# Side-chain changes in a minibinder against corrinoid adenosyltransferase

The target was corrinoid adenosyltransferase from Bacteroidota.

Target sequence: MKVYTKTGDEGKTSLLTGKRVDKFSEKLHAYGTTDELNSWIGLLRDEIGEGDSWDLLIRIQDRLFTMGSHLANESGSTRVKLPTIEESDIEALELAMDKMNEELPELRSFVLPGGHPTVSHCHIARTVCRRAERHVAFLRQEGEVDAILLKYLNRLSDFLFVLSRKLSSDLNAIETPWTPSK

Starting binder sequence: GEKELEKVEKEVKEFLEKLGYKSKKMRNAIAFKKNGIYILARIRDGELRISVSREEYGDDPKDFDKITIKDVNEDVDGLDERIKKLIEKFK

A model of the two together, with the target as the first chain:
Amino acid sequence: MKVYTKTGDEGKTSLLTGKRVDKFSEKLHAYGTTDELNSWIGLLRDEIGEGDSWDLLIRIQDRLFTMGSHLANESGSTRVKLPTIEESDIEALELAMDKMNEELPELRSFVLPGGHPTVSHCHIARTVCRRAERHVAFLRQEGEVDAILLKYLNRLSDFLFVLSRKLSSDLNAIETPWTPSK
Amino acid sequence: GEKELEKVEKEVKEFLEKLGYKSKKMRNAIAFKKNGIYILARIRDGELRISVSREEYGDDPKDFDKITIKDVNEDVDGLDERIKKLIEKFK
Repeated sequence: MKVYTKTGDEGKTSLLTGKRVDKFSEKLHAYGTTDELNSWIGLLRDEIGEGDSWDLLIRIQDRLFTMGSHLANESGSTRVKLPTIEESDIEALELAMDKMNEELPELRSFVLPGGHPTVSHCHIARTVCRRAERHVAFLRQEGEVDAILLKYLNRLSDFLFVLSRKLSSDLNAIETPWTPSK
Repeated sequence: GEKELEKVEKEVKEFLEKLGYKSKKMRNAIAFKKNGIYILARIRDGELRISVSREEYGDDPKDFDKITIKDVNEDVDGLDERIKKLIEKFK
């Protein structure tokens, strides 16, 4: 009785509640960070303007909204299937990186973020994307989300790094290499 | 494994060069082009992808298609002919 009514049930509930709070908190962080990322992509789109990246950035925002719908959804919605991220969405990022990399010199070192406000905002978006990736990785490890969501965020962070380099080139910003101090 | 995929990629490169494609090594891919046909070979995430397109770096399904090789024991049968068919599709 005491173990079941007091210690056992309350302790089990507390442990289960703590684990459920962690999982629920990670869902909130994943959703909120994805939403934040989408806002930074919107700012980038405004700053870059029309051009080669405009339509792709809109596609990225659409895919992030789709991801947010999955992250906000409690398992078991049976009336409407949510749209999903597909391999073609990842391929679009890869092709865009290939195109940009064709014109960019190979890096020999790490680069300090900065050189122009738009480049800096792109790096901020990249780091926010990596934070979203960490939250989604936790959810994936717990079996809560499809692996393709994690793959998309991983590829998107790569894309944002390459985009930052393309922006530096287009804007004539100075890329500052990281040189380890003595 | 990835070493096996790298061998297939090299064979694909040699095959395309025999067909007259000029190759260009990129950071994460090998690009080929000839007469308005653009080909990319890429190894990533344990897969070799060979894409063929009418548009350089385009992904519109009307003008883009691909072959994916994940298991060299299962996915490489008739690969040269499959690549030729993709090229003919977009000529």

All structures and all effects on binding came from computed models of the complex, and none was measured.

## Trial 1: R42H and F64K

For the R42H and F64K variant, the interface was predicted to bind worse than that of the starting design, which remained the running best. Binder Arg42, on strand 3, had formed a salt bridge with target Asp98, and the binder's loop residue Phe64 had rested against target Glu91. The variant could not be placed reliably. A mostly neutral histidine and the loss of an aromatic surface were both plausible causes.

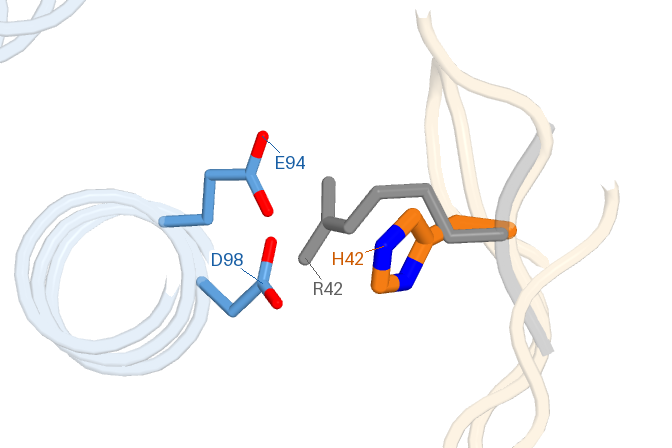
R42H laid onto the earlier pose, with the old side chain in gray, the new one in orange, and target Glu94 and Asp98 in blue. In every panel, a dashed line is a polar contact in that particular model; the discussion ignores those that don't recur across predictions.

## Trial 2: M26E and Y57F

Against the running best, M26E with Y57F was predicted to give a poorer binder. In the binder's loops, Met26 had touched target Asp98, while Tyr57 had lain against target Asp98, Lys99 and Glu102, hydrogen-bonding to the last. The new contacts were uncertain. Glutamate might have been repelled by this acidic patch, and phenylalanine lacked the hydrogen-bonding hydroxyl.

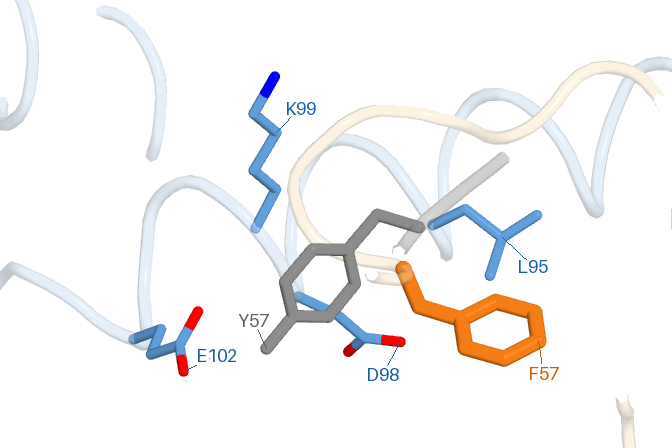
Y57F laid onto the earlier pose, beside target Leu95, Asp98, Lys99 and Glu102.

## Trial 3: Y57F

Following Y57F alone, the target was expected to be bound less well than by the running best, and no dependable binding arrangement emerged. Only the hydroxyl had been removed, which suggested that its hydrogen bond to target Glu102 helped position the starting version of this loop.

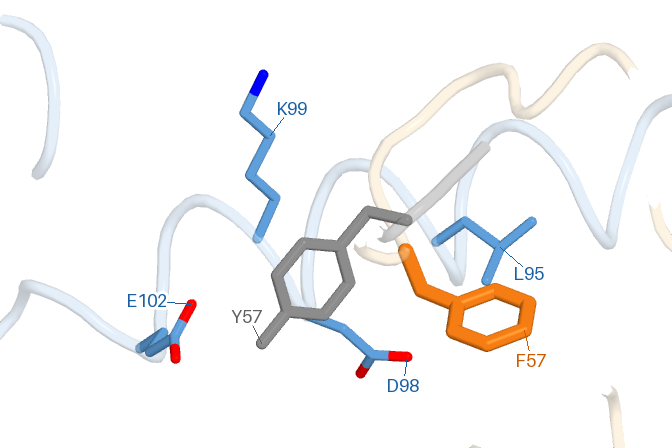
Y57F overlaid on the earlier pose, with target Leu95, Asp98, Lys99 and Glu102.

## Trial 4: R44D

For the R44D variant, modelled binding was worse. Binder Arg44, on strand 3, had paired with target Asp158 and lain against target Arg155 despite their like charges. The aspartate's contacts could not be assigned with confidence. Any attraction to Arg155 probably failed to offset losing the salt bridge and bringing a negative charge near Asp158.

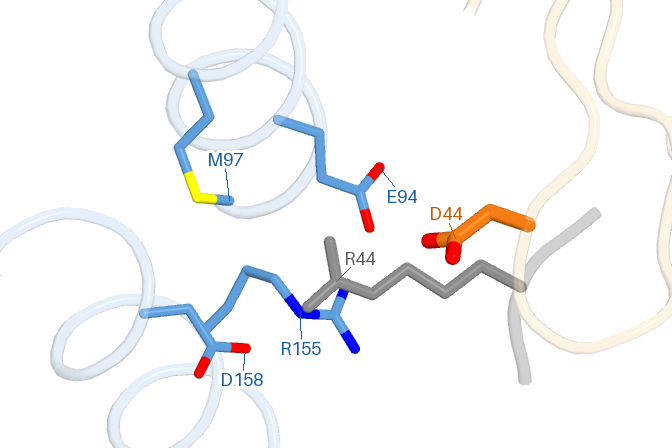
R44D with target Glu94, Met97, Arg155 and Asp158.

## Trial 5: R42K

Compared with the running best, R42K left a poorer predicted binder. Lysine retained the charge that binder Arg42 had offered target Asp98, yet the complex had no well-defined geometry. In this background, the interaction may have depended on arginine's longer reach or its broad guanidinium group.

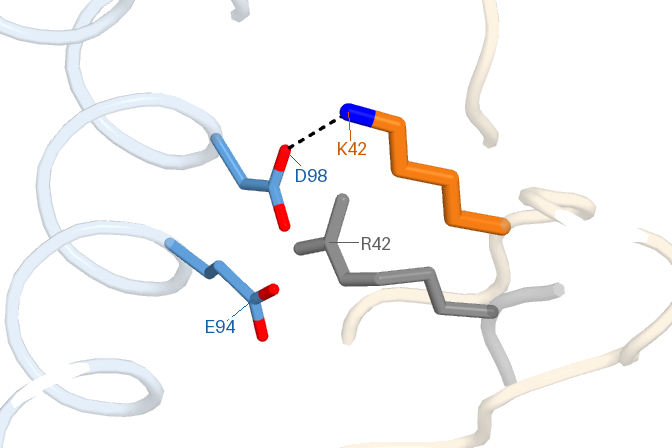
R42K with target Glu94 and Asp98.

## Trial 6: K66N

After K66N, the target was predicted to be held more weakly than by the running best. Binder Lys66, on strand 5, had lain along target Glu91 and formed a salt bridge with it. The variant's placement was unreliable, but a short, neutral asparagine presumably gave up the charge pairing and some contact surface.

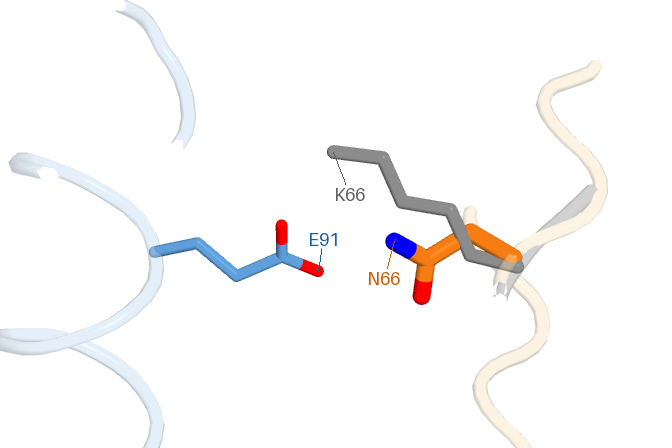
K66N laid onto the earlier pose, next to target Glu91.

## Trial 7: R49A and D59L

For the R49A and D59L variant, the computed interface was weaker. Binder Arg49, on strand 4, had paired with target Glu94 while sitting near target Lys151. The binder's loop residue Asp59 had paired with target Arg59 and touched target Leu95. Neither replacement could form a salt bridge, although with no trustworthy model and two simultaneous changes, the loss could not be apportioned.

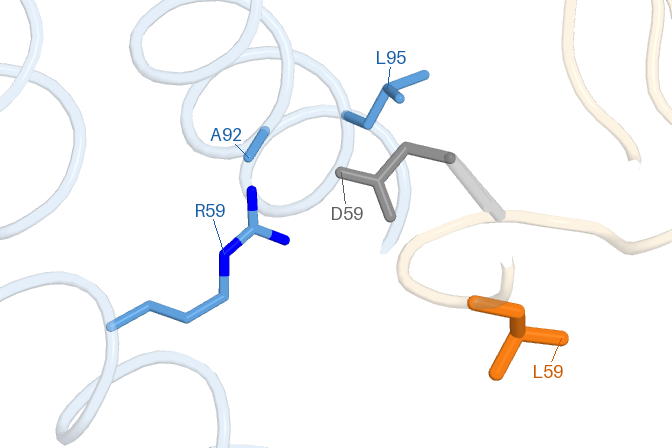
D59L laid onto the earlier pose, with target Arg59, Ala92 and Leu95.

## Trial 8: R42H and E56K

Against the running best, R42H with E56K was predicted to make a worse binder. The binder's loop residue Glu56 had sat near the like-charged target Glu102, so lysine could in principle have eased a repulsion. However, histidine again put the salt bridge to target Asp98 at risk. The variant's contacts were unresolved, and the separate effect of E56K remained unknown.

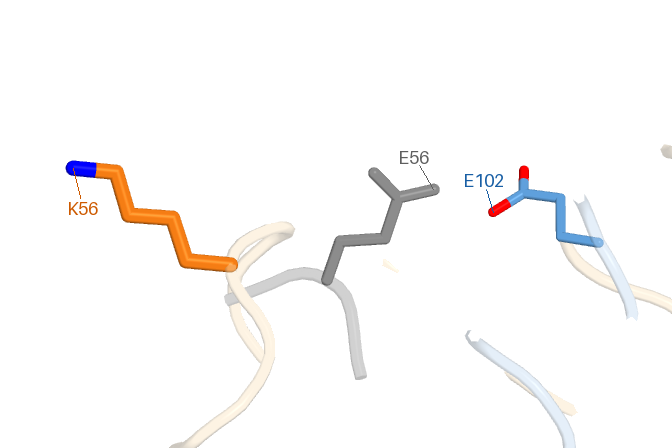
E56K overlaid on the earlier pose, near target Glu102.

## Trial 9: Y57F and G58P

Following Y57F and G58P, the target was expected to be bound better than by the running best. Binder Phe57 stayed against target Asp98 and Lys99 but lost contact with Glu102. Binder Pro58 settled against target Leu95, which glycine had only grazed. Nearby, binder Asp59 gained contact with target Leu56, binder Pro61 met target Ser88 and Asp89, and binder Glu56 was no longer close to target Glu102.

Since Y57F alone had fared worse, proline made the difference in the Phe57 background, perhaps by stiffening the loop and adding nonpolar surface. G58P was not tested with tyrosine. Both changes were carried forward.

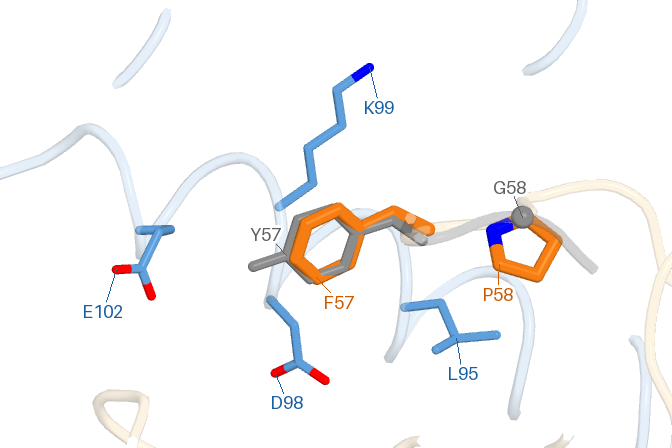
Y57F and G58P with target Leu95, Asp98, Lys99 and Glu102.

## Trial 10: M26F and D59Q

For the M26F and D59Q variant, predicted binding was far worse than for the new running best. Binder Met26 had by now been resting on target Glu102. Binder Asp59 had touched target Leu56 and held target Arg59 through a salt bridge and a backbone hydrogen bond. No reliable arrangement was found for the variant, and glutamine's missing charge, phenylalanine's rigid bulk or both could have been responsible.

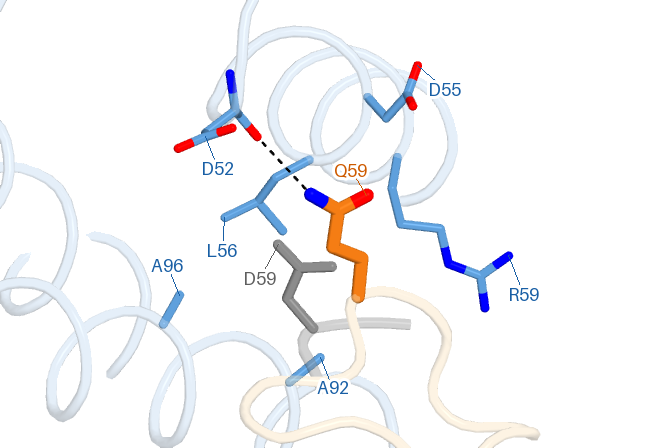
D59Q with target Asp52, Asp55, Leu56, Arg59, Ala92 and Ala96.

## Trial 11: F57M

Relative to the running best, F57M was predicted to leave a much poorer binder. The ring of binder Phe57 had covered target Asp98 and Lys99, whereas methionine's contacts were uncertain. Hydrophobicity alone seemed insufficient here, possibly because a flexible chain could not reproduce the ring's flat face.

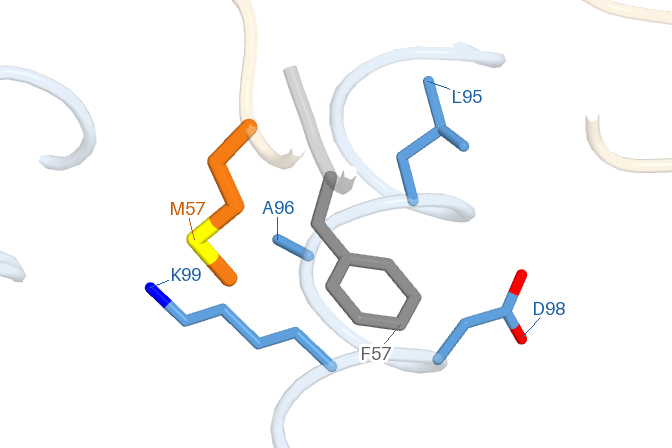
F57M laid onto the earlier pose, with target Leu95, Ala96, Asp98 and Lys99.

## Trial 12: R49K

Following R49K, the target was expected to be bound about as well as by the running best. Binder Arg49 had formed salt bridges with target Glu87, Glu91 and Glu94. Lysine kept those to Glu87 and Glu91, still lay against Glu91, and remained near target Lys151. The link to Glu94 thus appeared dispensable while the positive charge remained. The change was not kept.

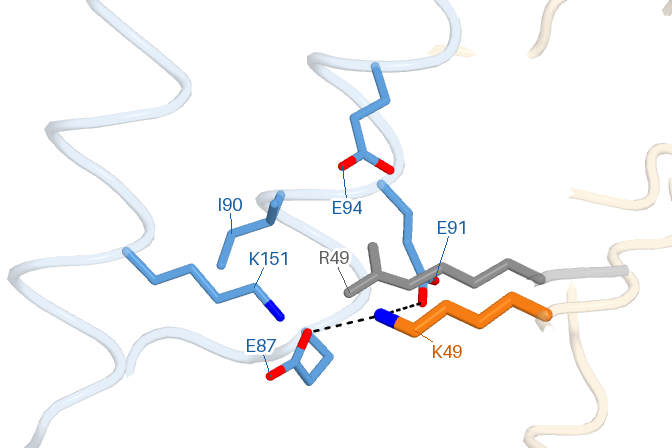
R49K with target Glu87, Ile90, Glu91, Glu94 and Lys151.

## Trial 13: R42K

For the R42K variant, the modelled interface bound about the same as the running best. Binder Arg42 had paired with target Glu94 and Asp98 and leaned on Glu94, while lysine kept only the Asp98 salt bridge. The same change had been unfavorable in trial 5, so the Phe57 and Pro58 loop may have made the interface more tolerant. Arginine was retained.

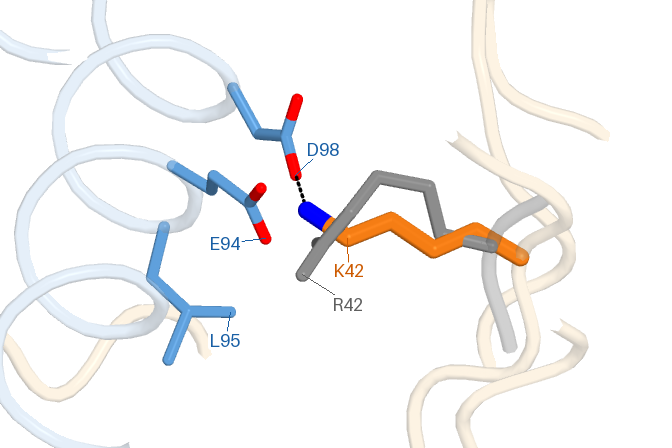
R42K with target Glu94, Leu95 and Asp98.

## Trial 14: D59L

Against the running best, D59L gave a far poorer predicted binder. Leucine might have suited target Leu56, but it could not replace the salt bridge from binder Asp59 to target Arg59, and the variant had no convincing placement. This single change suggested that the negative charge mattered, consistent with trials 7 and 10.

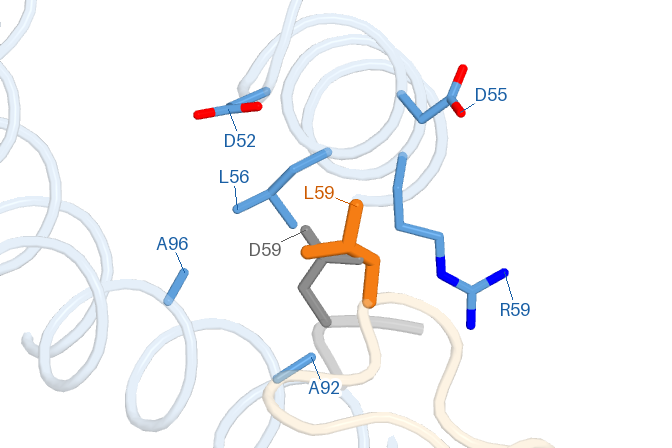
D59L with target Asp52, Asp55, Leu56, Arg59, Ala92 and Ala96.

## Trial 15: R49A

After R49A, the target was predicted to be bound worse than by the running best. Alanine had neither the reach nor the charge with which binder Arg49 had engaged target Glu87, Glu91 and Glu94. Although the new geometry was uncertain, the contrast with lysine pointed to a need for positive charge here.

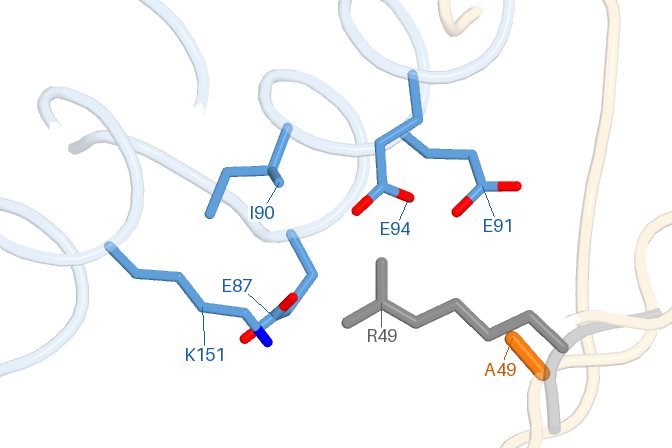
R49A with target Glu87, Ile90, Glu91, Glu94 and Lys151.

## Trial 16: K24G and R49E

For the K24G and R49E variant, computed binding was far worse. Binder Lys24, on strand 1, had paired with target Glu102, and binder Arg49 had faced the target's glutamate cluster. The model gave no dependable new contacts. Glycine removed a charge and may have loosened the strand, while glutamate was probably repelled by the cluster, but the two effects were not separated.

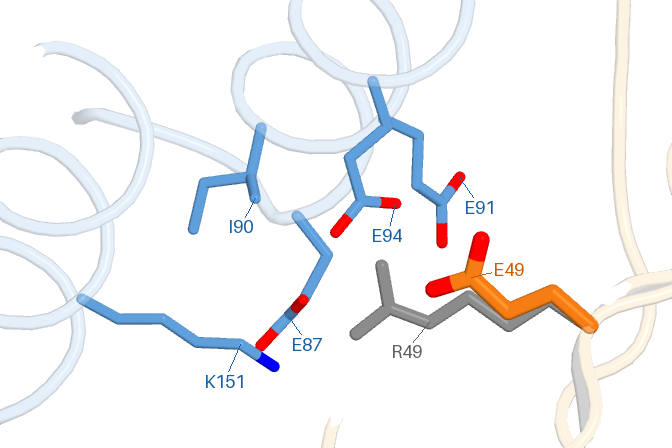
R49E laid onto the earlier pose, with target Glu87, Ile90, Glu91, Glu94 and Lys151.

## Trial 17: S51V

Compared with the running best, S51V was predicted to make a better binder. Binder Ser51, on strand 4, had made no consistent contact with the target, and valine only brushed target Leu95. So light a contact did not fully explain the gain, and valine's preference for β-strands may have contributed. The change was carried forward.

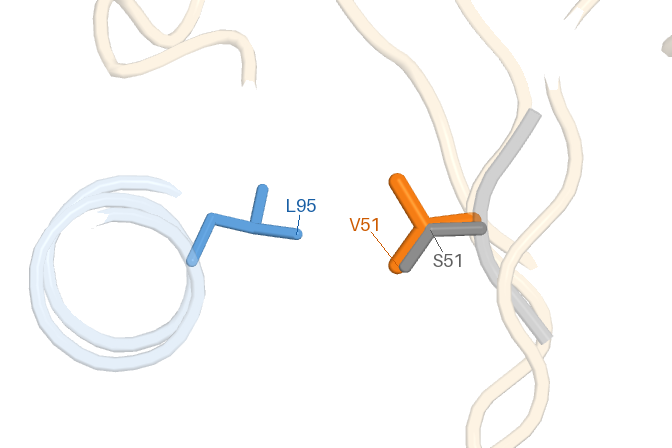
S51V with target Leu95.

## Trial 18: K66F

Following K66F, the target was expected to be bound far better than by the running best. Binder Lys66 had lain against target Glu87 and Glu91, with a salt bridge to the latter. Phenylalanine gave up that bridge but touched both residues and target Ser88 as well. Together with K66N, this suggested that a broad packing surface mattered more here than charge.

Elsewhere, binder Arg27 gained a backbone hydrogen bond with target Glu102, and binder Arg42 and Arg44 came to rest on target Glu94. Arg44 stopped leaning on target Arg155, binder Asp45 no longer sat near target Glu94, and binder Arg49 lost its bridge to that glutamate. The change was kept.

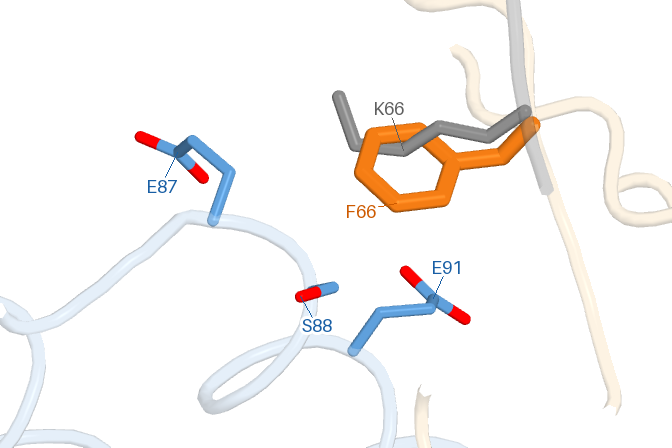
K66F with target Glu87, Ser88 and Glu91.

## S51V, Y57F, G58P and K66F together

The overall best design carried these four changes. It was predicted to bind far better than the starting design, and its interface was modelled with confidence.

Final binder sequence: GEKELEKVEKEVKEFLEKLGYKSKKMRNAIAFKKNGIYILARIRDGELRIVVSREEFPDDPKDFDFITIKDVNEDVDGLDERIKKLIEKFK

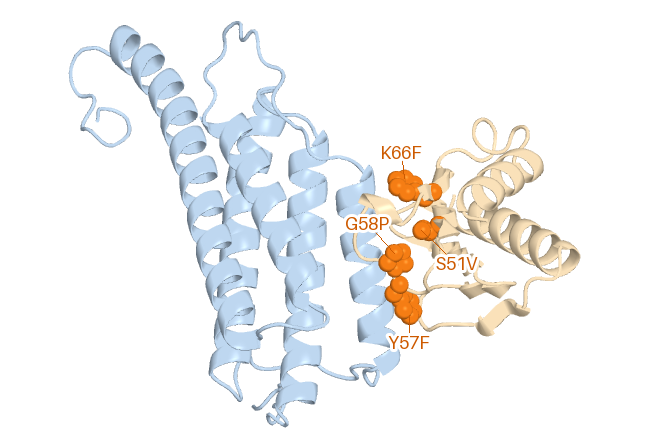
The whole final complex, with the target in pale blue, the binder in pale orange, and side chains that differ from the start as orange spheres.

## What the predictions favored against this target

The predictions favored nonpolar side chains along the target's helical face from Glu87 to Lys99, despite its many charges. On the binder, this meant an aromatic ring at position 57 against target Asp98 and Lys99, proline at 58 and valine at 51 against target Leu95, and phenylalanine at 66 over target Glu87, Ser88 and Glu91. Binder Pro61 and Phe64 extended this surface, though neither was changed alone.

Around that surface, the models favored complementary charges. These were aspartate at binder position 59 for target Arg59, arginine at 44 for target Glu94 and Asp158, and arginine or lysine at 49 for target Glu87 and Glu91. Binder position 42 called for a positive charge facing target Asp98, with arginine the safer choice across backgrounds. Binder Arg27, Asp45, Glu47 and Asp60 also formed salt bridges in the final model but went untested.

The predictions argued against removing or reversing the charges at binder positions 42, 44, 49 and 59, and against methionine at 57 or a short polar residue such as asparagine at 66. They also disfavored dropping the hydroxyl of binder Tyr57 while its neighbor at 58 was still glycine.